The binder covered a patch of strands and loops on an intradiol ring-cleavage dioxygenase domain-containing protein from Pseudomonadaceae. The patch combined a small group of nonpolar side chains with a border rich in aspartate and glutamate. All structures and binding effects described here were computed, and none has been checked by experiment.

The target sequence: MHPTRREMIQFCLGGLVLLNWPRLGQAATSTCRLSPVQTAGPFYLEDALLRQDITEGRPGTPLRLQFEVLQLDGCRPLDDAALEIWHCDAQGAYSGVGADPSRFLRGVQITDAQGRAEFRSILPGYYPGRTNHVHLKLHLGERDIHTGQLYFPEAVIRPAMTQAPYAHPGQHWTPLERDYVFRRQDGDQSVAELVEDGEGYVARLTLVVDARS

The starting design, a 68-residue minibinder: QAGIPYTPKEGVYLFSMKRRKLREQGIDVNPDAEILAAVRQALREAGSKDTSDEFVEEVARKAKRFMP

Folding the sequences together gives this model.
């Protein structure tokens, strides 16, 4: 059964309203589990820009990244945390490598009172040994309090991996099971909820950190 | 083009990263920085050979004895 065009618009608006972020700080500590640490890898750069839109026009499937950050103690929203992300483009290339002055697909957002931060990006590509992923760091003042990664459900992204700009001649897609970080660093706990949104996706991940250390 | 209108939270982030970078270089930002800058400038204008941080800090410490 296909909704009419007007019903589709109404449903999408209603769906956006229904996607209001849940209040997790009240959920009992039994469901609040520390997020696993994953390597920053070799492509981290310290001087990321404070910005929501990190695309700089790079080709790719539109991706909204919605994070919720909780303090482990009490499972309460962590306000005023700086969330820094970076990831490769659709071809598996990072900005700023070597003498390259580019900084695409890198940015920082500060969490609000509900522990939320959002970016506008593109779906990352992949490269040998690494599936589609987003790197992240959390800072509280001068302190680095967490380093991890965000992964994607394969069933949702697999169709895009067979088409431009993600299909590249001579390089096979690296699925989750062949990603050495995912397998060794509890990546299964870092898979985002991913839903279609217009021409792209919204990815949501809850991060639980121990801000005391 | 008047620059980026950062929020206070963003300002704290920018300052925190600047302060961390300065600390990694051995520089601590403290409340006496204006006094230290003035001492260093006075020494430079007088042609002093020594404008090192150690000397400037010693001069500033001694000068504070004569300040209200």
């Amino acid at each position: 059964m296909h909704p009419t065009r007007r019903e589709m618009i109404q449903f999408c608006l209603g769906g956006l309203v229904l996607l209001n972020w849940p209040r997790l700080g009240q959920a009992a500590t039994s469901t609040c589990r520390l997020s696993p640490v994953q390597t920053a890898g070799p492509f981290y750069l310290e001087d990321a820009l404070l910005r929501q839109d990190i695309t700089e026009g790079r080709p790719g499937t539109p991706l909204r990244l919605q994070f919720e950050v909780l303090q482990l103690d009490g499972c309460r929203p962590l306000d005023d945390a700086a969330l820094e992300i970076w990831h490769c483009d659709a071809q598996g290339a990072y900005s700023g490598v070597g003498a390259d002055p580019s900084r695409f697909l890198r940015g920082v957002q500060i969490t609000d009172a509900q522990g939320r931060a959002e970016f506008r990006s593109i779906l990352p590509g992949y490269y040998p040994g690494r599936t589609n992923h987003v790197h992240l760091k959390l800072h509280l003042g001068e302190r680095d309090i967490h380093t991890g990664q965000l992964y994607f459900p394969e069933a949702v992204i697999r169709p895009a991996m067979t088409q431009a700009p993600y299909a590249h001649p001579g390089q096979h897609w690296t699925p989750l099971e062949r990603d050495y970080v995912f397998r060794r660093q509890d990546g299964d706990q870092s898979v985002a909820e991913l839903v279609e949104d217009g021409e792209g996706y919204v990815a949501r991940l809850t991060l639980v950190v121990d801000a005391r250390s | 083009q008047a620059g980026i209108p950062y929020t206070p939270k963003e300002g704290v982030y920018l300052f925190s990263m600047k302060r961390r970078k300065l600390r990694e270089q051995g520089i601590d930002v403290n409340p006496d920085a204006e006094i230290l800058a003035a001492v260093r400038q006075a020494l430079r204008e007088a042609g002093s050979k020594d404008t090192s941080d150690e000397f400037v800090e010693e001069v500033a410490r001694k000068a504070k004895r004569f300040m209200p």

At the start, the binder's first helix made most of the contacts. Its Tyr13 lay against the target's Leu50, Ala82, Val108 and Ile110, while Glu10, Leu14 and the loop residue Tyr6 also gathered around Leu50. Early in the helix, Lys9 reached the target's Asp79 and Asp80. Farther along, Ser16, Arg19, Arg20 and Arg23 all met the target's Glu142. Each new design was made from the best one so far, the incumbent, and compared with it.

The first change, K21Y, put an aromatic ring in place of a first-helix lysine that had no steady contact with the target. By the model, this design was far less likely to bind, and the starting design stayed the incumbent. No reliable bound pose emerged. Losing a positive charge near the target's Asp47 may have mattered, although the starting contacts did not explain so large an effect.

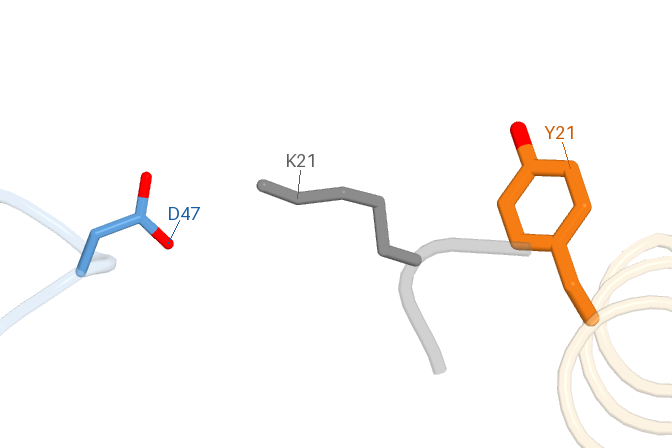
K21Y is laid onto the earlier pose beside target Asp47, with the old side chain in gray, the new one in orange and the target residue in blue. Throughout, dashed lines are the polar contacts of just the one model drawn; some don't hold up in repeat predictions, and the text doesn't count them.

L14K placed a lysine in the first helix where the binder's Leu14 had rested against the target's Leu50. The result was expected to be a much weaker binder and was dropped. The model could not place it on the target with confidence. Two leucines in contact shield each other from water, and a charged side chain probably suited that nonpolar spot poorly.

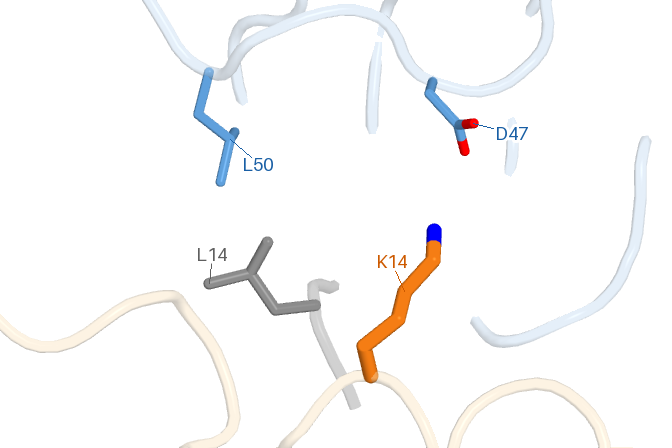
L14K is overlaid on the earlier pose, with target Asp47 and Leu50.

R20F replaced a first-helix arginine that lay against the target's Glu142, hydrogen-bonded to its backbone and formed a salt bridge with Asp144. Binding became far less likely in the model, so the arginine stayed. The variant's pose was too uncertain to assign contacts. A phenylalanine side chain has neither a charge nor a hydrogen-bond donor, which likely left it little to offer this acidic stretch.

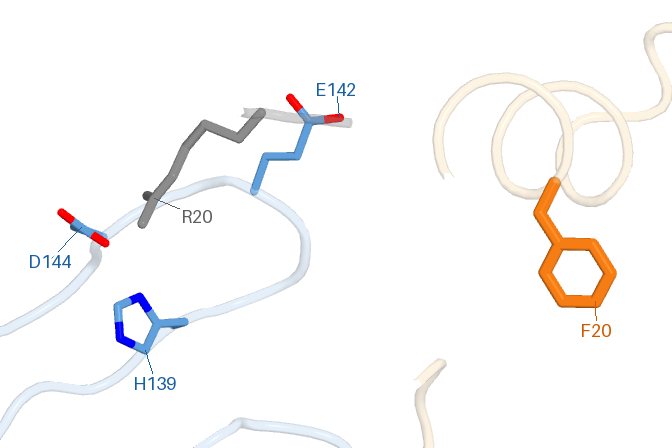
R20F is laid onto the earlier pose near target His139, Glu142 and Asp144.

I4K altered the binder's opening loop, where Ile4 had no lasting contact with the target. This design was expected to be a stronger binder and became the incumbent. Lys4 found no steady partner either, so direct contacts did not account for the gain. Trading a nonpolar loop residue for a positive one may have suited the acidic target surface from a distance.

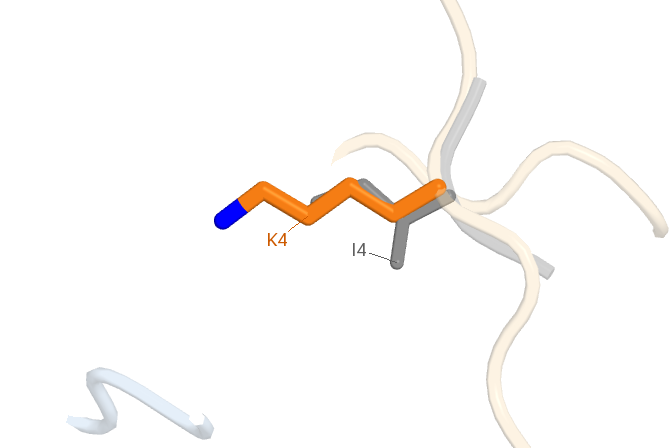
I4K is shown with no target residue close enough to draw.

With Lys4 in place, E10F substituted phenylalanine for the first-helix glutamate that leaned on the target's Leu50. The model judged this design much less likely to bind, and it was set aside. It had no dependable pose. Removing an acid beside a nonpolar patch might have seemed attractive, but the rigid, bulky ring may not have fitted where the flexible glutamate did.

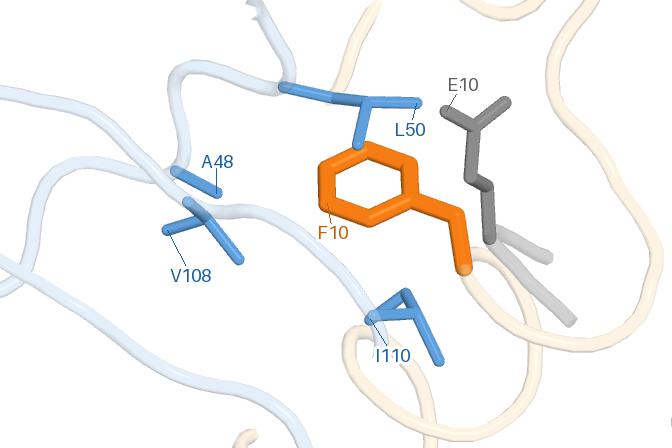
E10F is shown with target Ala48, Leu50, Val108 and Ile110.

L14K came up again, now on the incumbent carrying I4K, and again replaced the leucine that touched the target's Leu50. A far weaker binder was predicted, and the incumbent held. As before, the model settled on no convincing pose. The lysine in the opening loop apparently could not make up for disturbing this nonpolar contact.

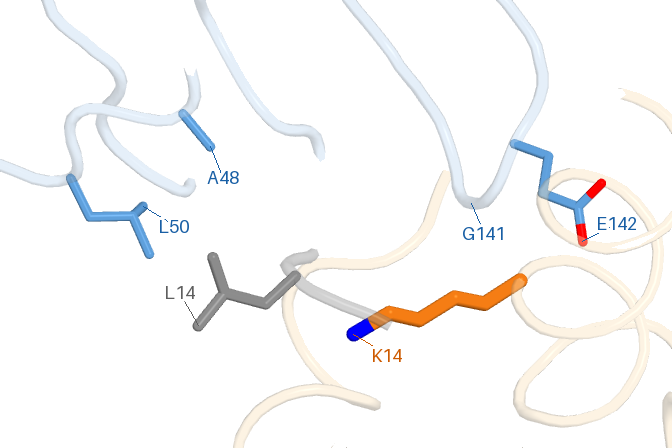
L14K is laid onto the earlier pose among target Ala48, Leu50, Gly141 and Glu142.

L14P exchanged the same binder leucine, the partner of target Leu50, for proline. This design was also far less likely to bind, by the model, and Leu14 was retained. No trustworthy interface could be read from it. Proline lacks the backbone amide hydrogen that a helix needs and may have distorted this one, though the simplest explanation shared by lysine and proline was the loss of leucine's fit against Leu50.

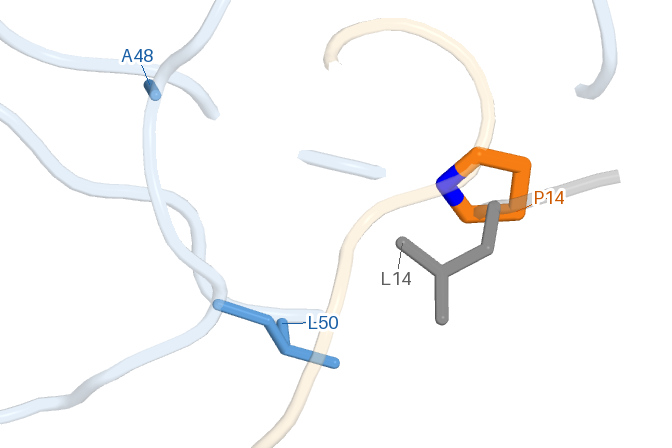
L14P is shown beside target Ala48 and Leu50.

F66K fell in the binder's third helix, where Phe66 lay against the target's Asp80, Leu140 and Gly141. The design was expected to bind about as well as the incumbent and did not replace it. Lys66 touched only Asp80. Elsewhere, the binder's Lys21 gained a salt bridge to target Asp47, while its Ser16 lost contact with Glu142 and its Lys62 lost a salt bridge to Asp80. The new pairing and the extra positive charge may have roughly offset those losses.

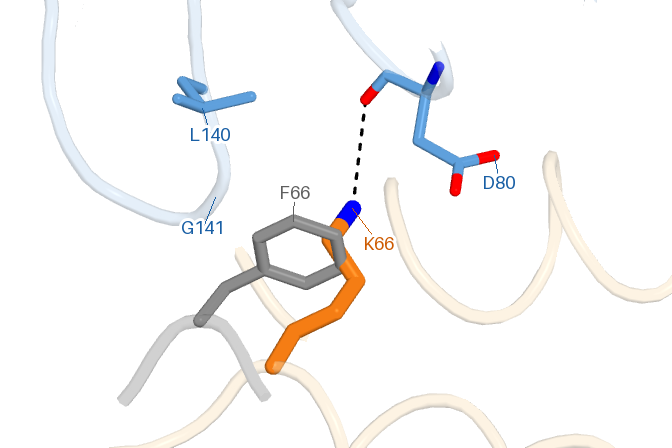
F66K is shown with target Asp80, Leu140 and Gly141.

P68R replaced the proline at the binder's C-terminus, a loop residue with no consistent target contact. The model made this design far more likely to bind, and it took over as incumbent, carrying I4K+P68R. Arg68 made no steady contact of its own, and the salt bridge from binder Lys62 to target Asp80 was lost, so the contacts left the gain unexplained. Longer-range attraction to the acidic surface, or a less constrained chain end, may have contributed.

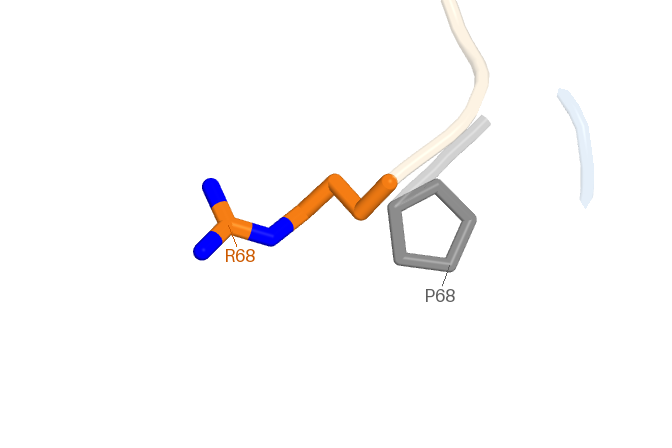
P68R is shown in close-up, without any target residue in drawing range.

I27V shortened a binder loop residue that had no regular partner on the target. Predicted binding was essentially unchanged, and the incumbent kept its isoleucine. Val27 likewise made no steady contact. Removing one carbon from a branched, nonpolar side chain away from the interface presumably altered little that the target could sense.

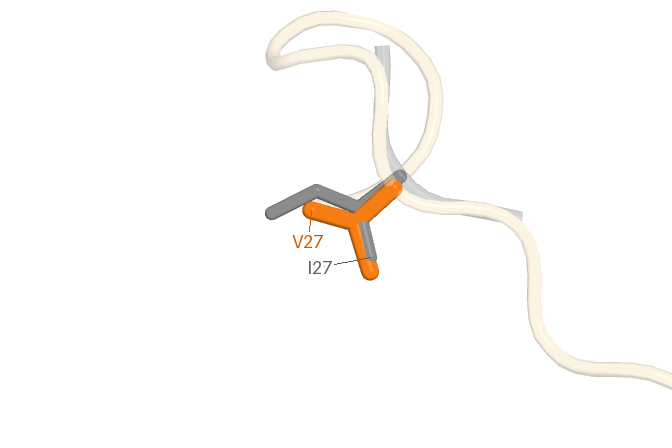
I27V is shown with no target residue near enough to include.

N30R put arginine in place of a binder loop asparagine, which also lacked a steady target contact. The expected result was a stronger binder, and I4K+N30R+P68R became the incumbent. Arg30 did not engage the target directly. The binder's Arg68 now lay against target Arg143, bringing like charges together, and its Arg20 no longer nestled against Glu142. Neither shift was an obvious benefit, so the added positive charge in a loop was again a plausible, unproven cause.

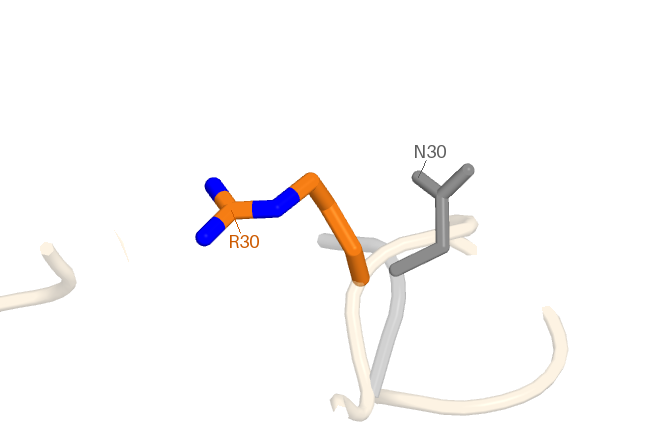
N30R is shown in close-up, with the target too distant to draw.

R23K swapped one basic residue for another in the first helix, where Arg23 formed a salt bridge with the target's Glu142. By the model, the design was about as likely to bind as the incumbent, which stayed. Lys23 preserved the bridge, although the one between binder Lys21 and target Asp47 disappeared. Either positive side chain seemed able to serve at this position.

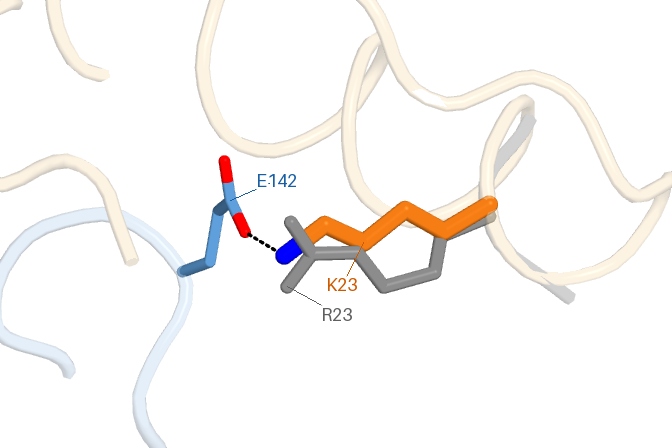
R23K is shown next to target Glu142.

F66R introduced arginine at the third-helix position where phenylalanine touched the target's Asp80, Leu140 and Gly141. This design was expected to be a much weaker binder and was not kept. Arg66 lay against Asp80 and formed a salt bridge with it, but no longer reached Leu140 or Gly141. The binder's Arg20 regained its close contact with Glu142, and its Arg68 left Arg143. Lost nonpolar contact could be only part of the reason, since lysine had given up the same contacts at little predicted cost. Arginine's shape, or the two arginines added to the incumbent since then, may have made the difference.

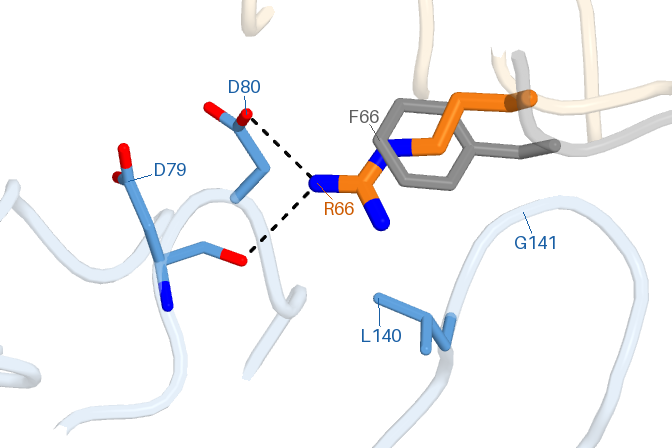
F66R is shown with target Asp79, Asp80, Leu140 and Gly141.

F66H put a smaller, polar ring in place of that same phenylalanine beside the target's Asp80, Leu140 and Gly141. The model found binding less likely, though the drop was milder than with arginine, and Phe66 remained. His66 hydrogen-bonded to Asp80 but lost the snug contact with all three target residues. On this incumbent, at least, a polar link to Asp80 appeared to be a poor exchange for the phenyl ring's fit.

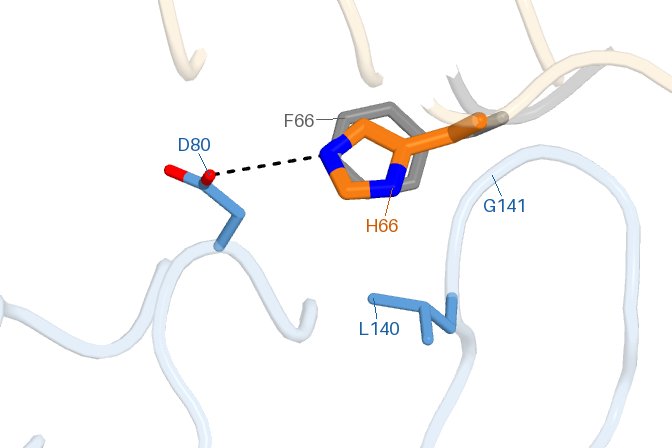
F66H is shown beside target Asp80, Leu140 and Gly141.

K9Y replaced a first-helix lysine that formed salt bridges with the target's Asp79 and Asp80, lay along Asp80 and Ile110, and hydrogen-bonded to the backbone of Thr111. A far weaker binder was expected, and the incumbent stood. Tyr9 merely rested on Asp80, and the whole pose shifted. The binder's Glu10 came against Ile110 as its Tyr13 lost that contact, and its Phe66 parted from Asp80. Lysine's slender chain and charged tip had probably helped hold the helix in register.

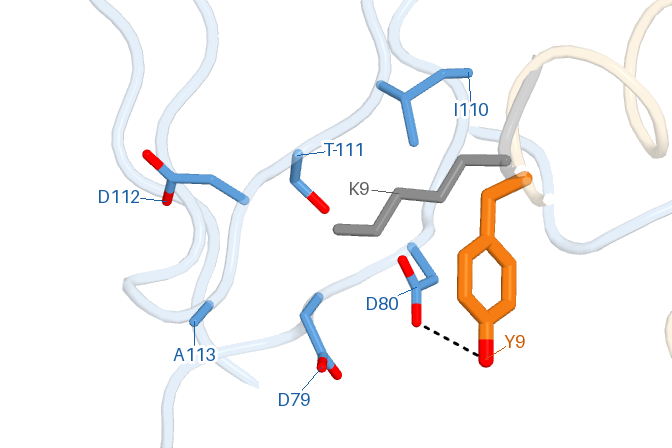
K9Y is shown with target Asp79, Asp80 and the stretch from Ile110 to Ala113.

The best design overall carried I4K+N30R+P68R. It had a confidently modeled interface and was expected to be a much stronger binder than the starting design.

Its sequence: QAGKPYTPKEGVYLFSMKRRKLREQGIDVRPDAEILAAVRQALREAGSKDTSDEFVEEVARKAKRFMR

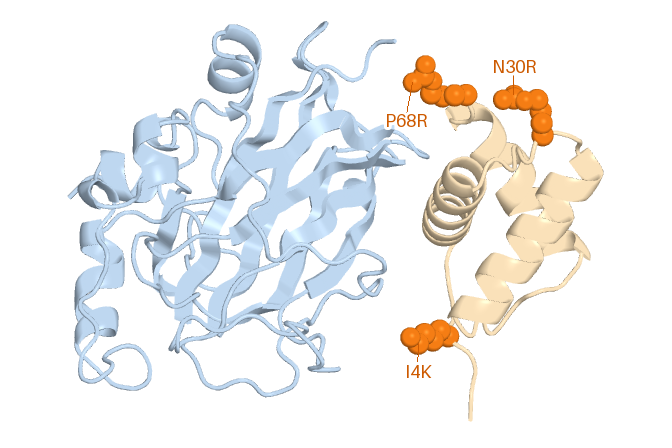
The whole final complex is shown with the target in pale blue, the binder in pale orange and the side chains of I4K+N30R+P68R as orange spheres.

Taken together, the predictions favored a binder that covered the target's nonpolar patch and met its acidic border with positive side chains. Around target Leu50, that meant keeping leucine at binder position 14 and glutamate rather than phenylalanine at 10, alongside Tyr6 and Tyr13, which were never varied. At the border, the model favored Lys9 for target Asp79, Asp80 and Thr111, Arg20 for the backbone of Glu142, Lys21 near Asp47, and either arginine or lysine at 23 for the Glu142 side chain. In the third helix, Lys62 and Arg65 paired with target Asp80 in the final complex, and nothing tried at position 66 improved on phenylalanine against Leu140 and Gly141.

The changes to avoid, by these predictions, were the aromatic replacements tried at binder positions 9, 10, 20 and 21, lysine or proline at 14, and arginine or histidine at 66. Every predicted gain came from leaving the interface residues in place and adding a positive side chain at a loop position that had no steady contact with the target.